# Reshaping a minibinder against a DUF4258 protein

The binder covers a face of a DUF4258 domain-containing protein from Leptolyngbyaceae, where hydrophobic and polar side chains on the strands are bordered by helices and loops. It is an 84-residue minibinder that lays its first helix across this surface.

Target sequence: MGFYLSKHAEQQLERRKIPSELLNSVLERPQQVIEQDDSTHIYQSQLRFENGRSYLLRVVVSAQTEPAIVMTVYKTNQISRYWRSE

Starting binder: QLARLLAEEEDDEDDAREFERFLKYKYFFNIFFRRIREAKRSGSASAREIIARIREIIRRLAREFGDEEYFQFMFEELEEQLRQ

The two are predicted to dock like this:
């Protein structure tokens, strides 16, 4: 599946210094996928960043088109808040 | 050190709110778009009329939420879906 990055998602990657390789790992091999509705998914993975800390990277994906669209990203250390326990 | 931690927490809170706004906007967009595709498929309205109504709704939402970039994305996705 191919992905197109929205301008907002590109801006968030730059603002929060999220390497594209980490984003790609979430898009290609998400650890969890949460279905918000029939065409909106949250891809998320726990990832180790260059500062040595682990963060949850959450990505809103619109699957209505091909390629799918990465609408935005959210990097957080509040892993237990969003992590699904199954 | 404390000031730095508080600044990082504020950035996280801002990003969480923005993430939730995108989910909320996409949810409403999906509802409206589903209705428009159904109307187009049934022949009850022309694509031009459908686009005009959605633009007005999105413009009103943009005024209410004050975020033109989200609505630019929504316009682009809408036009792509209606071409199909």

Nothing here is measured: all structures and outcomes are computed predictions. Each round modifies the incumbent, the best design so far.

## Round 1: F19M+F29Y

Benchmarked against the starting design, F19M+F29Y ranks far lower for predicted binding. On helix 1, the binder's Phe19 rests on the target's Ile42, Arg58, Val59, Val60, Thr72 and Tyr74, while Phe29 only grazes the target's Gln64. The variant cannot be placed reliably. Flexible methionine may fill the broad patch poorly, but the effects of the two substitutions cannot be separated.

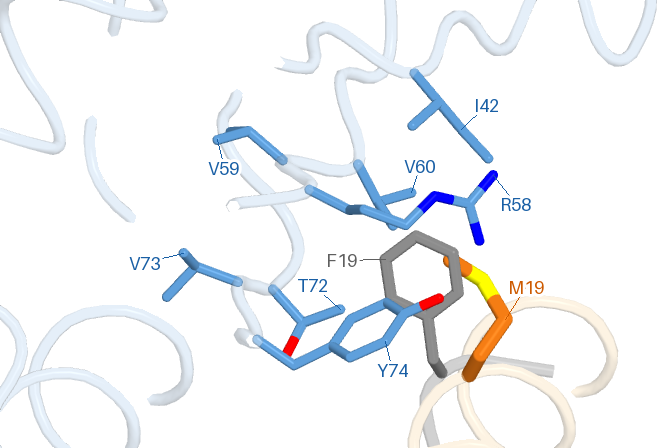
F19M near the target's Ile42, Val60 and Tyr74, with the old side chain gray, the new one orange and target residues blue. Throughout, dashed lines are the polar contacts of just the one model drawn; the text follows the consensus of the predictions, so the two can differ.

## Round 2: F19G

F19G is expected to weaken binding. Without its ring, the binder's position 19 keeps only a faint touch on the target's Tyr74. The pose shifts: the binder's Asp12 leaves Tyr74, and its Glu20 reaches the target's Tyr82. Glycine probably leaves the patch uncovered, and it also tends to loosen helices.

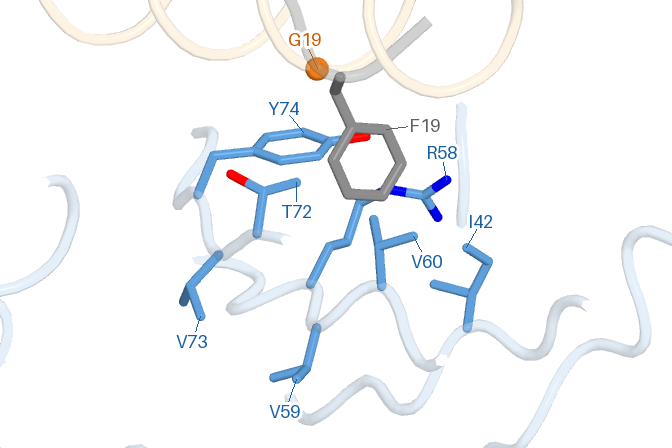
F19G with the target's Ile42, Val60, Thr72 and Tyr74.

## Round 3: E69Q

With E69Q on the binder, predicted affinity roughly matches the incumbent's. Glu69, on helix 3, hydrogen-bonds to the backbone of the target's His8, whereas glutamine merely brushes the target's Tyr4. That bond seems dispensable, though a new salt bridge from the binder's Glu8 to the target's Arg53 may offset its loss. The starting design stays.

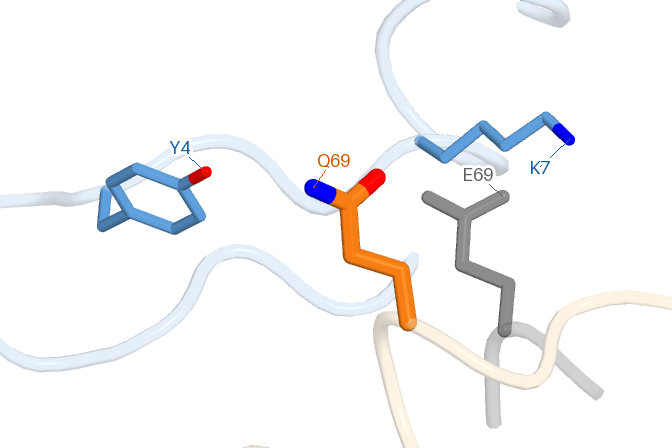
E69Q near the target's Tyr4 and Lys7, with the old binder laid onto the new pose.

## Round 4: L23I+M74I

Carrying L23I+M74I, the modelled complex appears more stable, and this variant becomes the incumbent. The binder's Ile23 meets the same target residues as leucine did: Gln36, Ile42 and Val60. Its position 74, on helix 3, makes no lasting target contact before or after. The binder's Lys26 moves from the target's Met71 toward Gln36 and Asp37. A subtly better fit is plausible, but neither substitution can be credited alone.

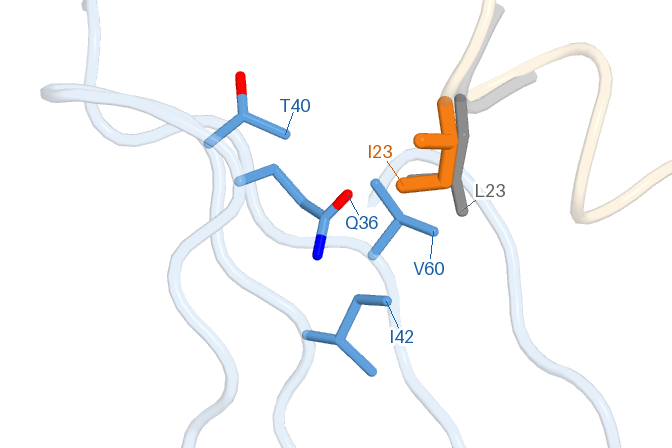
L23I among the target's Gln36, Thr40, Ile42 and Val60.

## Round 5: F33L

Following F33L, the target is predicted to be bound far better, so Leu33 joins Ile23 and Ile74 in the incumbent. The binder's Phe33 lies against the target's Ile69, whereas leucine settles on the loop residues Gln64 and Thr65. The binder's Asn30 trades hydrogen bonds with the target's Ser39 and Ser62 for bonds with Asp37 and Gln64, and its Phe22 gains the target's Val60. The smaller side chain may let helix 1 seat more snugly.

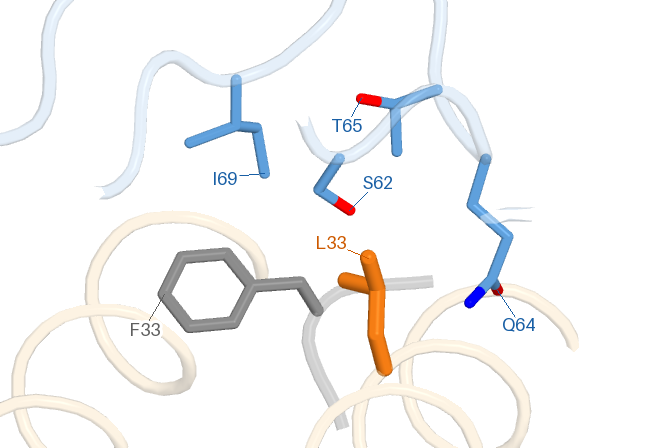
F33L beside the target's Gln64, Thr65 and Ile69.

## Round 6: E13R+A16E

Against the new incumbent, E13R+A16E ranks far lower for predicted binding. The binder's position 13 stays clear of the target. Its Ala16 sits against the target's Tyr74, and glutamate keeps that contact while adding a salt bridge to Arg81 and a hydrogen bond to Tyr82. However, the binder's Asp12 loses its hold on the target's Tyr74 and Thr76, so the new bonds may come at the expense of better ones.

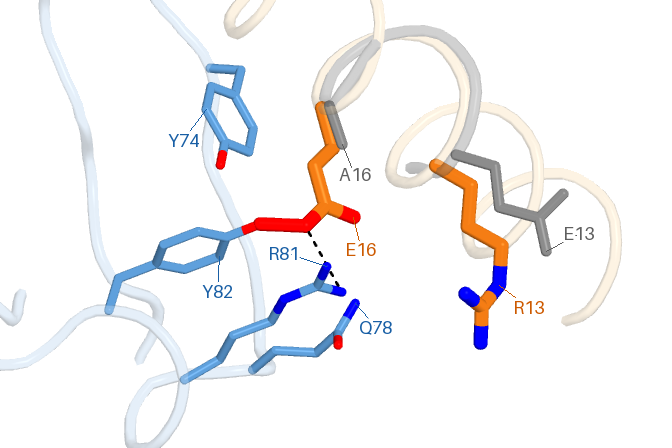
A16E and E13R with the target's Tyr74, Arg81 and Tyr82.

## Round 7: E18Q

E18Q is expected to weaken binding greatly. The binder's Glu18, on helix 1, lies against the target's His8 and hydrogen-bonds to it, while glutamine hardly reaches it. The binder's Phe22 also loses the target's Val60. Since the two side chains are similar in size, the carboxylate is probably the better partner for this histidine.

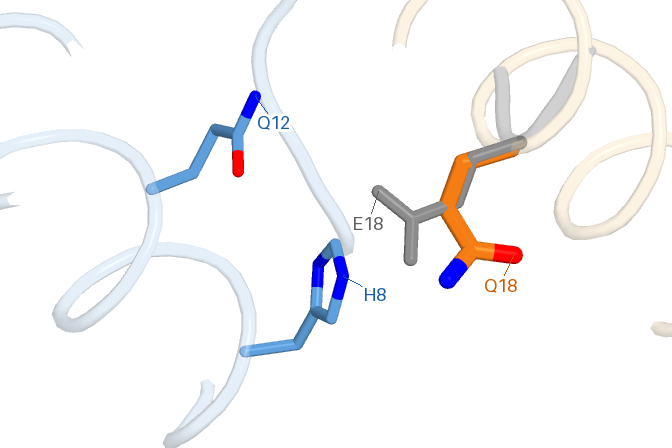
E18Q near the target's His8 and Gln12.

## Round 8: R4P+Q84R

With R4P+Q84R on the binder, predicted affinity is about level with the incumbent's, which is retained. Position 4 has no stable target contact, and its place near the start of helix 1 may make proline tolerable. At the binder's other end, Arg84 leans on the target's Tyr4, which glutamine only skims, without evident benefit.

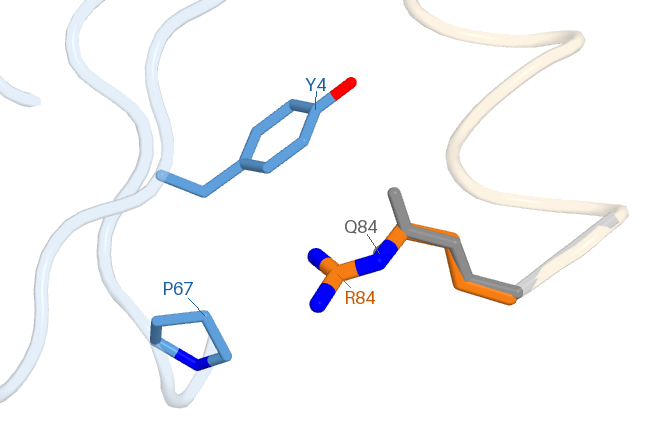
Q84R beside the target's Tyr4 and Pro67.

## Round 9: A16E+F73I

Carrying A16E+F73I, the modelled complex appears about as stable as the incumbent's, and neither substitution is kept. The binder's Glu16 again bonds to the target's Arg81 and Tyr82, while its Asp12 loses the target's Tyr74 and Gln78. On helix 3, Ile73 contacts the target's His8 just as phenylalanine does. These contacts do not explain why this pair fares better than the one in round 6.

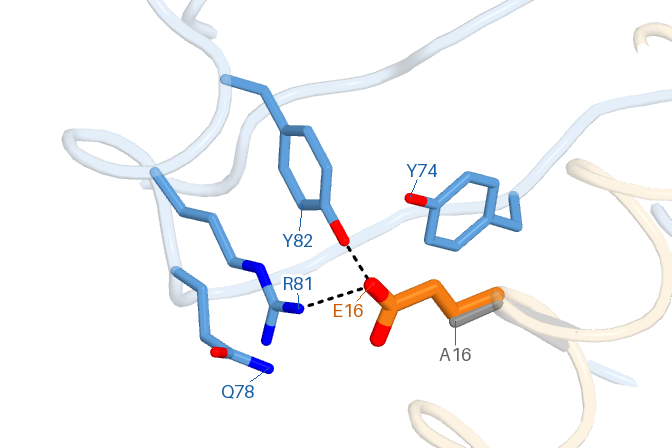
A16E with the target's Tyr74, Gln78, Arg81 and Tyr82.

## Round 10: F19G

Following F19G, now made on the current incumbent, the target is predicted to be bound far worse. The ring's broad contact again shrinks to a graze of the target's Tyr74. The binder's Asp11 loses its salt bridge to the target's Arg16, and its Asp12 loses the bond to Tyr74. New bonds from the binder's Asp14 to the target's Thr76 and Gln78 do not compensate. Both backgrounds point to Phe19 as an anchor.

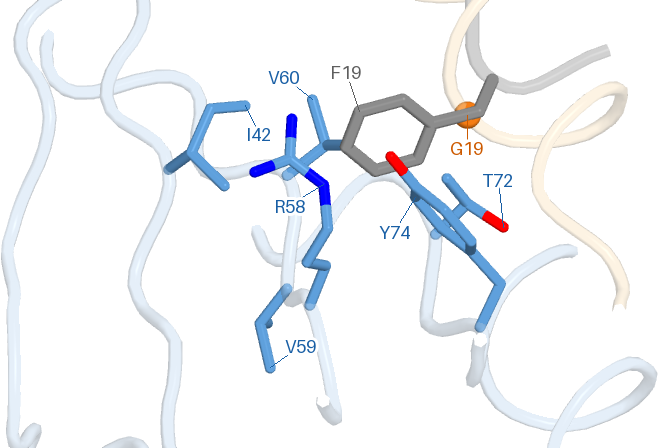
F19G facing the target's Ile42, Arg58, Val60 and Tyr74.

## Round 11: A16E+K26M

Compared with the incumbent, A16E+K26M ranks lower for predicted binding. The binder's Lys26 lies along the target's Gln36, Asp37 and Thr40. Methionine keeps Thr40 but turns toward Val60, Ser62 and Met71, and the binder's Phe22 and Ile23 lose Val60. Glu16 again finds the target's Arg81 and Tyr82. Methionine may displace its neighbours, though either substitution could cause the decline.

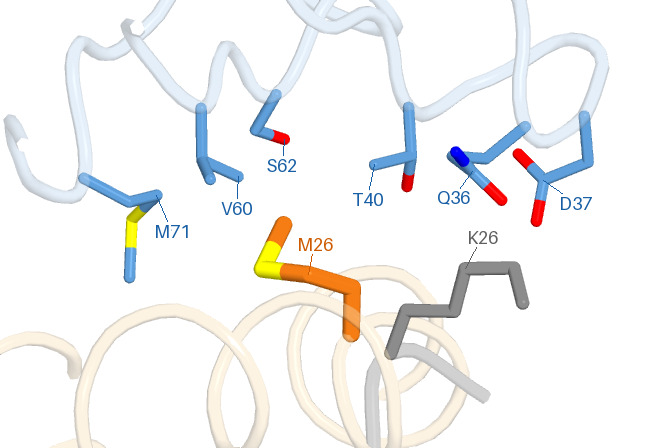
K26M among the target's Asp37, Thr40, Val60 and Met71.

## Round 12: A16E+Q84R

A16E+Q84R is expected to weaken binding sharply. The binder's Glu16 hydrogen-bonds to the target's Tyr74 and Tyr82, while its Asp12 lets go of Tyr74. The binder's Arg84 rests on the target's Tyr4, as in round 8. Because that earlier variant was neutral, Glu16 is the likelier cause.

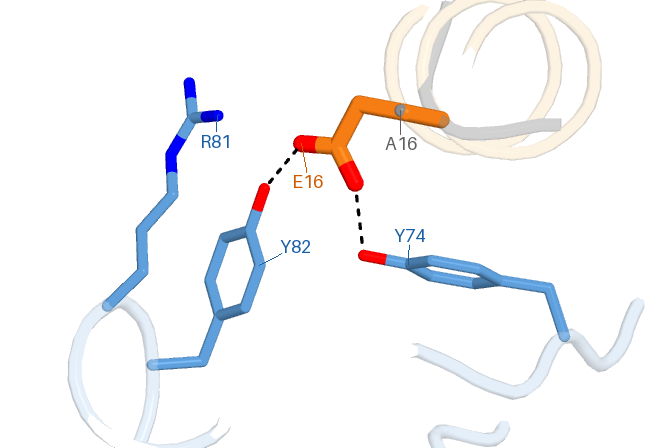
A16E beside the target's Tyr74, Arg81 and Tyr82.

## Round 13: A16E

With A16E alone on the binder, predicted affinity falls far below the incumbent's. No dependable pose emerges, so glutamate's contacts cannot be read. Small alanine probably fits against the target's Tyr74 without disturbing the binder's Asp12. The milder outcomes of rounds 9 and 11 suggest that other substitutions can offset the cost, although how is unclear.

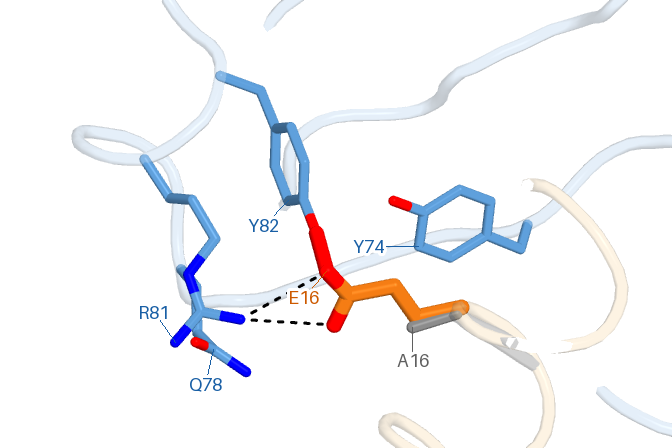
A16E near the target's Tyr74, Gln78, Arg81 and Tyr82.

## Round 14: K26N+E77S

Carrying K26N+E77S, the modelled complex appears far less stable. The binder's Asn26 hydrogen-bonds to the target's Thr40 and Ser62 but gives up lysine's contacts with Gln36 and Asp37. On helix 3, Ser77 loses glutamate's contact with the target's Ser6 and just brushes Met71. The binder's Leu33 also leaves the target's Gln64. Either shortened side chain could be unsettling the fit.

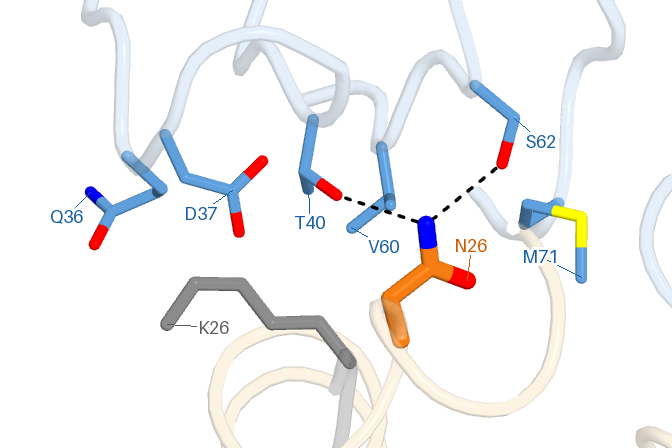
K26N with the target's Gln36, Asp37, Thr40 and Ser62.

## Round 15: N30L+E77R

Following N30L+E77R, the target is predicted to be bound far worse, and the binder has no reliable placement. Its Asn30 hydrogen-bonds to the target's Asp37, Thr40 and Gln64, a polar site that leucine's side chain cannot satisfy. Reversing the charge at the binder's position 77, beside the target's Ser6, may also contribute.

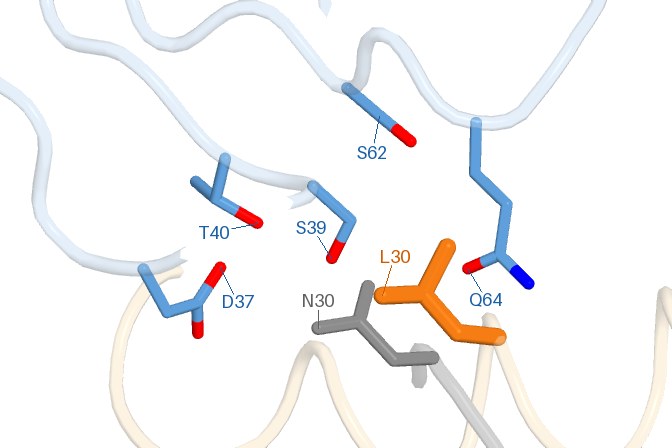
N30L near the target's Asp37, Thr40 and Gln64.

## Round 16: I23H

Set against the incumbent, I23H ranks far lower for predicted binding. Histidine loses isoleucine's contacts with the target's Ile42 and Val60 and scarcely meets Gln36. Further along the helix, the binder's Asp11 and Asp12 lose their bonds to the target's Arg16 and Tyr74, respectively. A flat, polar ring seems ill suited to this aliphatic patch.

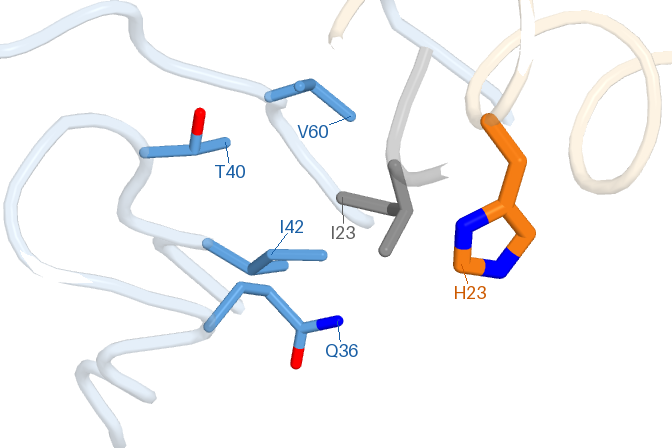
I23H facing the target's Gln36, Ile42 and Val60.

## Round 17: E20R+L33A

E20R+L33A is expected to weaken binding substantially. The binder's Glu20 barely reaches the target's Arg58, and arginine makes no steady contact. Ala33 gives up leucine's seat on the target's Gln64 and Thr65, only skimming Thr65 and Ile69. Several contacts gained in round 5 vanish. Alanine may be too small, although a positive charge near the target's Arg58 could share the blame.

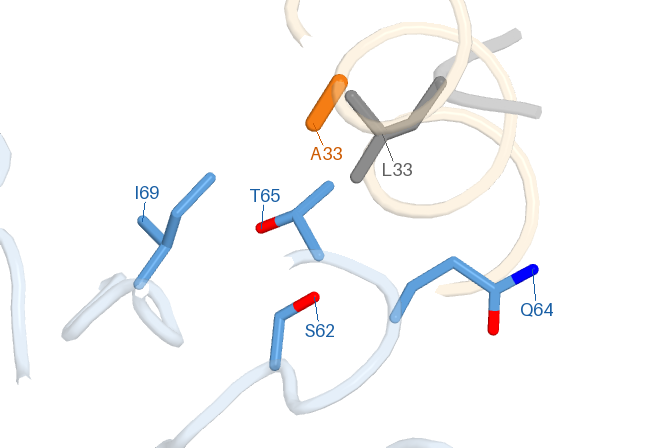
L33A beside the target's Gln64, Thr65 and Ile69.

## Round 18: K26Q

With K26Q on the binder, predicted affinity roughly matches the incumbent's, so lysine stays. Glutamine keeps the target's Thr40 and trades Gln36 and Asp37 for Met71. The binder's Phe22 and Ile23 lose the target's Val60 without an evident penalty, a caution against blaming any single lost contact. Positive charge appears unnecessary here.

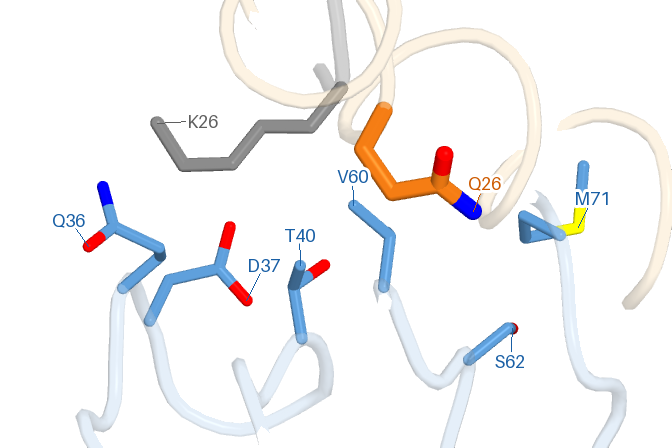
K26Q among the target's Gln36, Asp37, Thr40 and Met71.

## What this target wants

The best design comes from round 5 and carries L23I+F33L+M74I. It ranks far above the start for predicted binding, and its interface is modelled with confidence.

Final binder: QLARLLAEEEDDEDDAREFERFIKYKYFFNIFLRRIREAKRSGSASAREIIARIREIIRRLAREFGDEEYFQFIFEELEEQLRQ

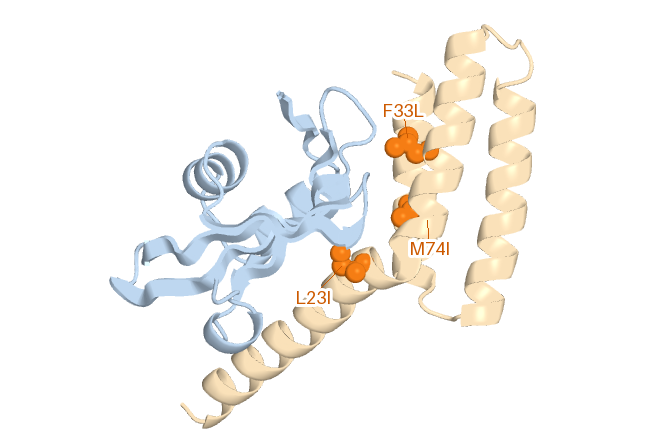
The final complex, with the target pale blue, the binder pale orange and side chains that differ from the start as orange spheres.

The predictions favor a hydrophobic core on the binder's helix 1: a large aromatic at position 19 across the target's strands, and an aliphatic side chain at 23 against the target's Ile42 and Val60. The binder's Phe22, never varied, extends that core. At 33, leucine is favored over phenylalanine, and possibly alanine, for meeting the target's Gln64 and Thr65.

Around the core, they favor glutamate at the binder's position 18 for the target's His8, and small alanine at 16 against the target's Tyr74. The binder's Asp11, Asp12 and Asp15 bond to the target's Arg16 or the Tyr74 region, though they are not tested directly. Asparagine at 30 appears to suit its polar site, on evidence from a paired substitution only. Position 26 accepts lysine or glutamine, and the binder's termini and position 69 look tolerant.

The predictions argue against removing the ring at 19, placing histidine at 23, neutralizing 18 or introducing glutamate alone at 16. Extra polar bonds to the target give no assurance of a gain when existing ones are displaced.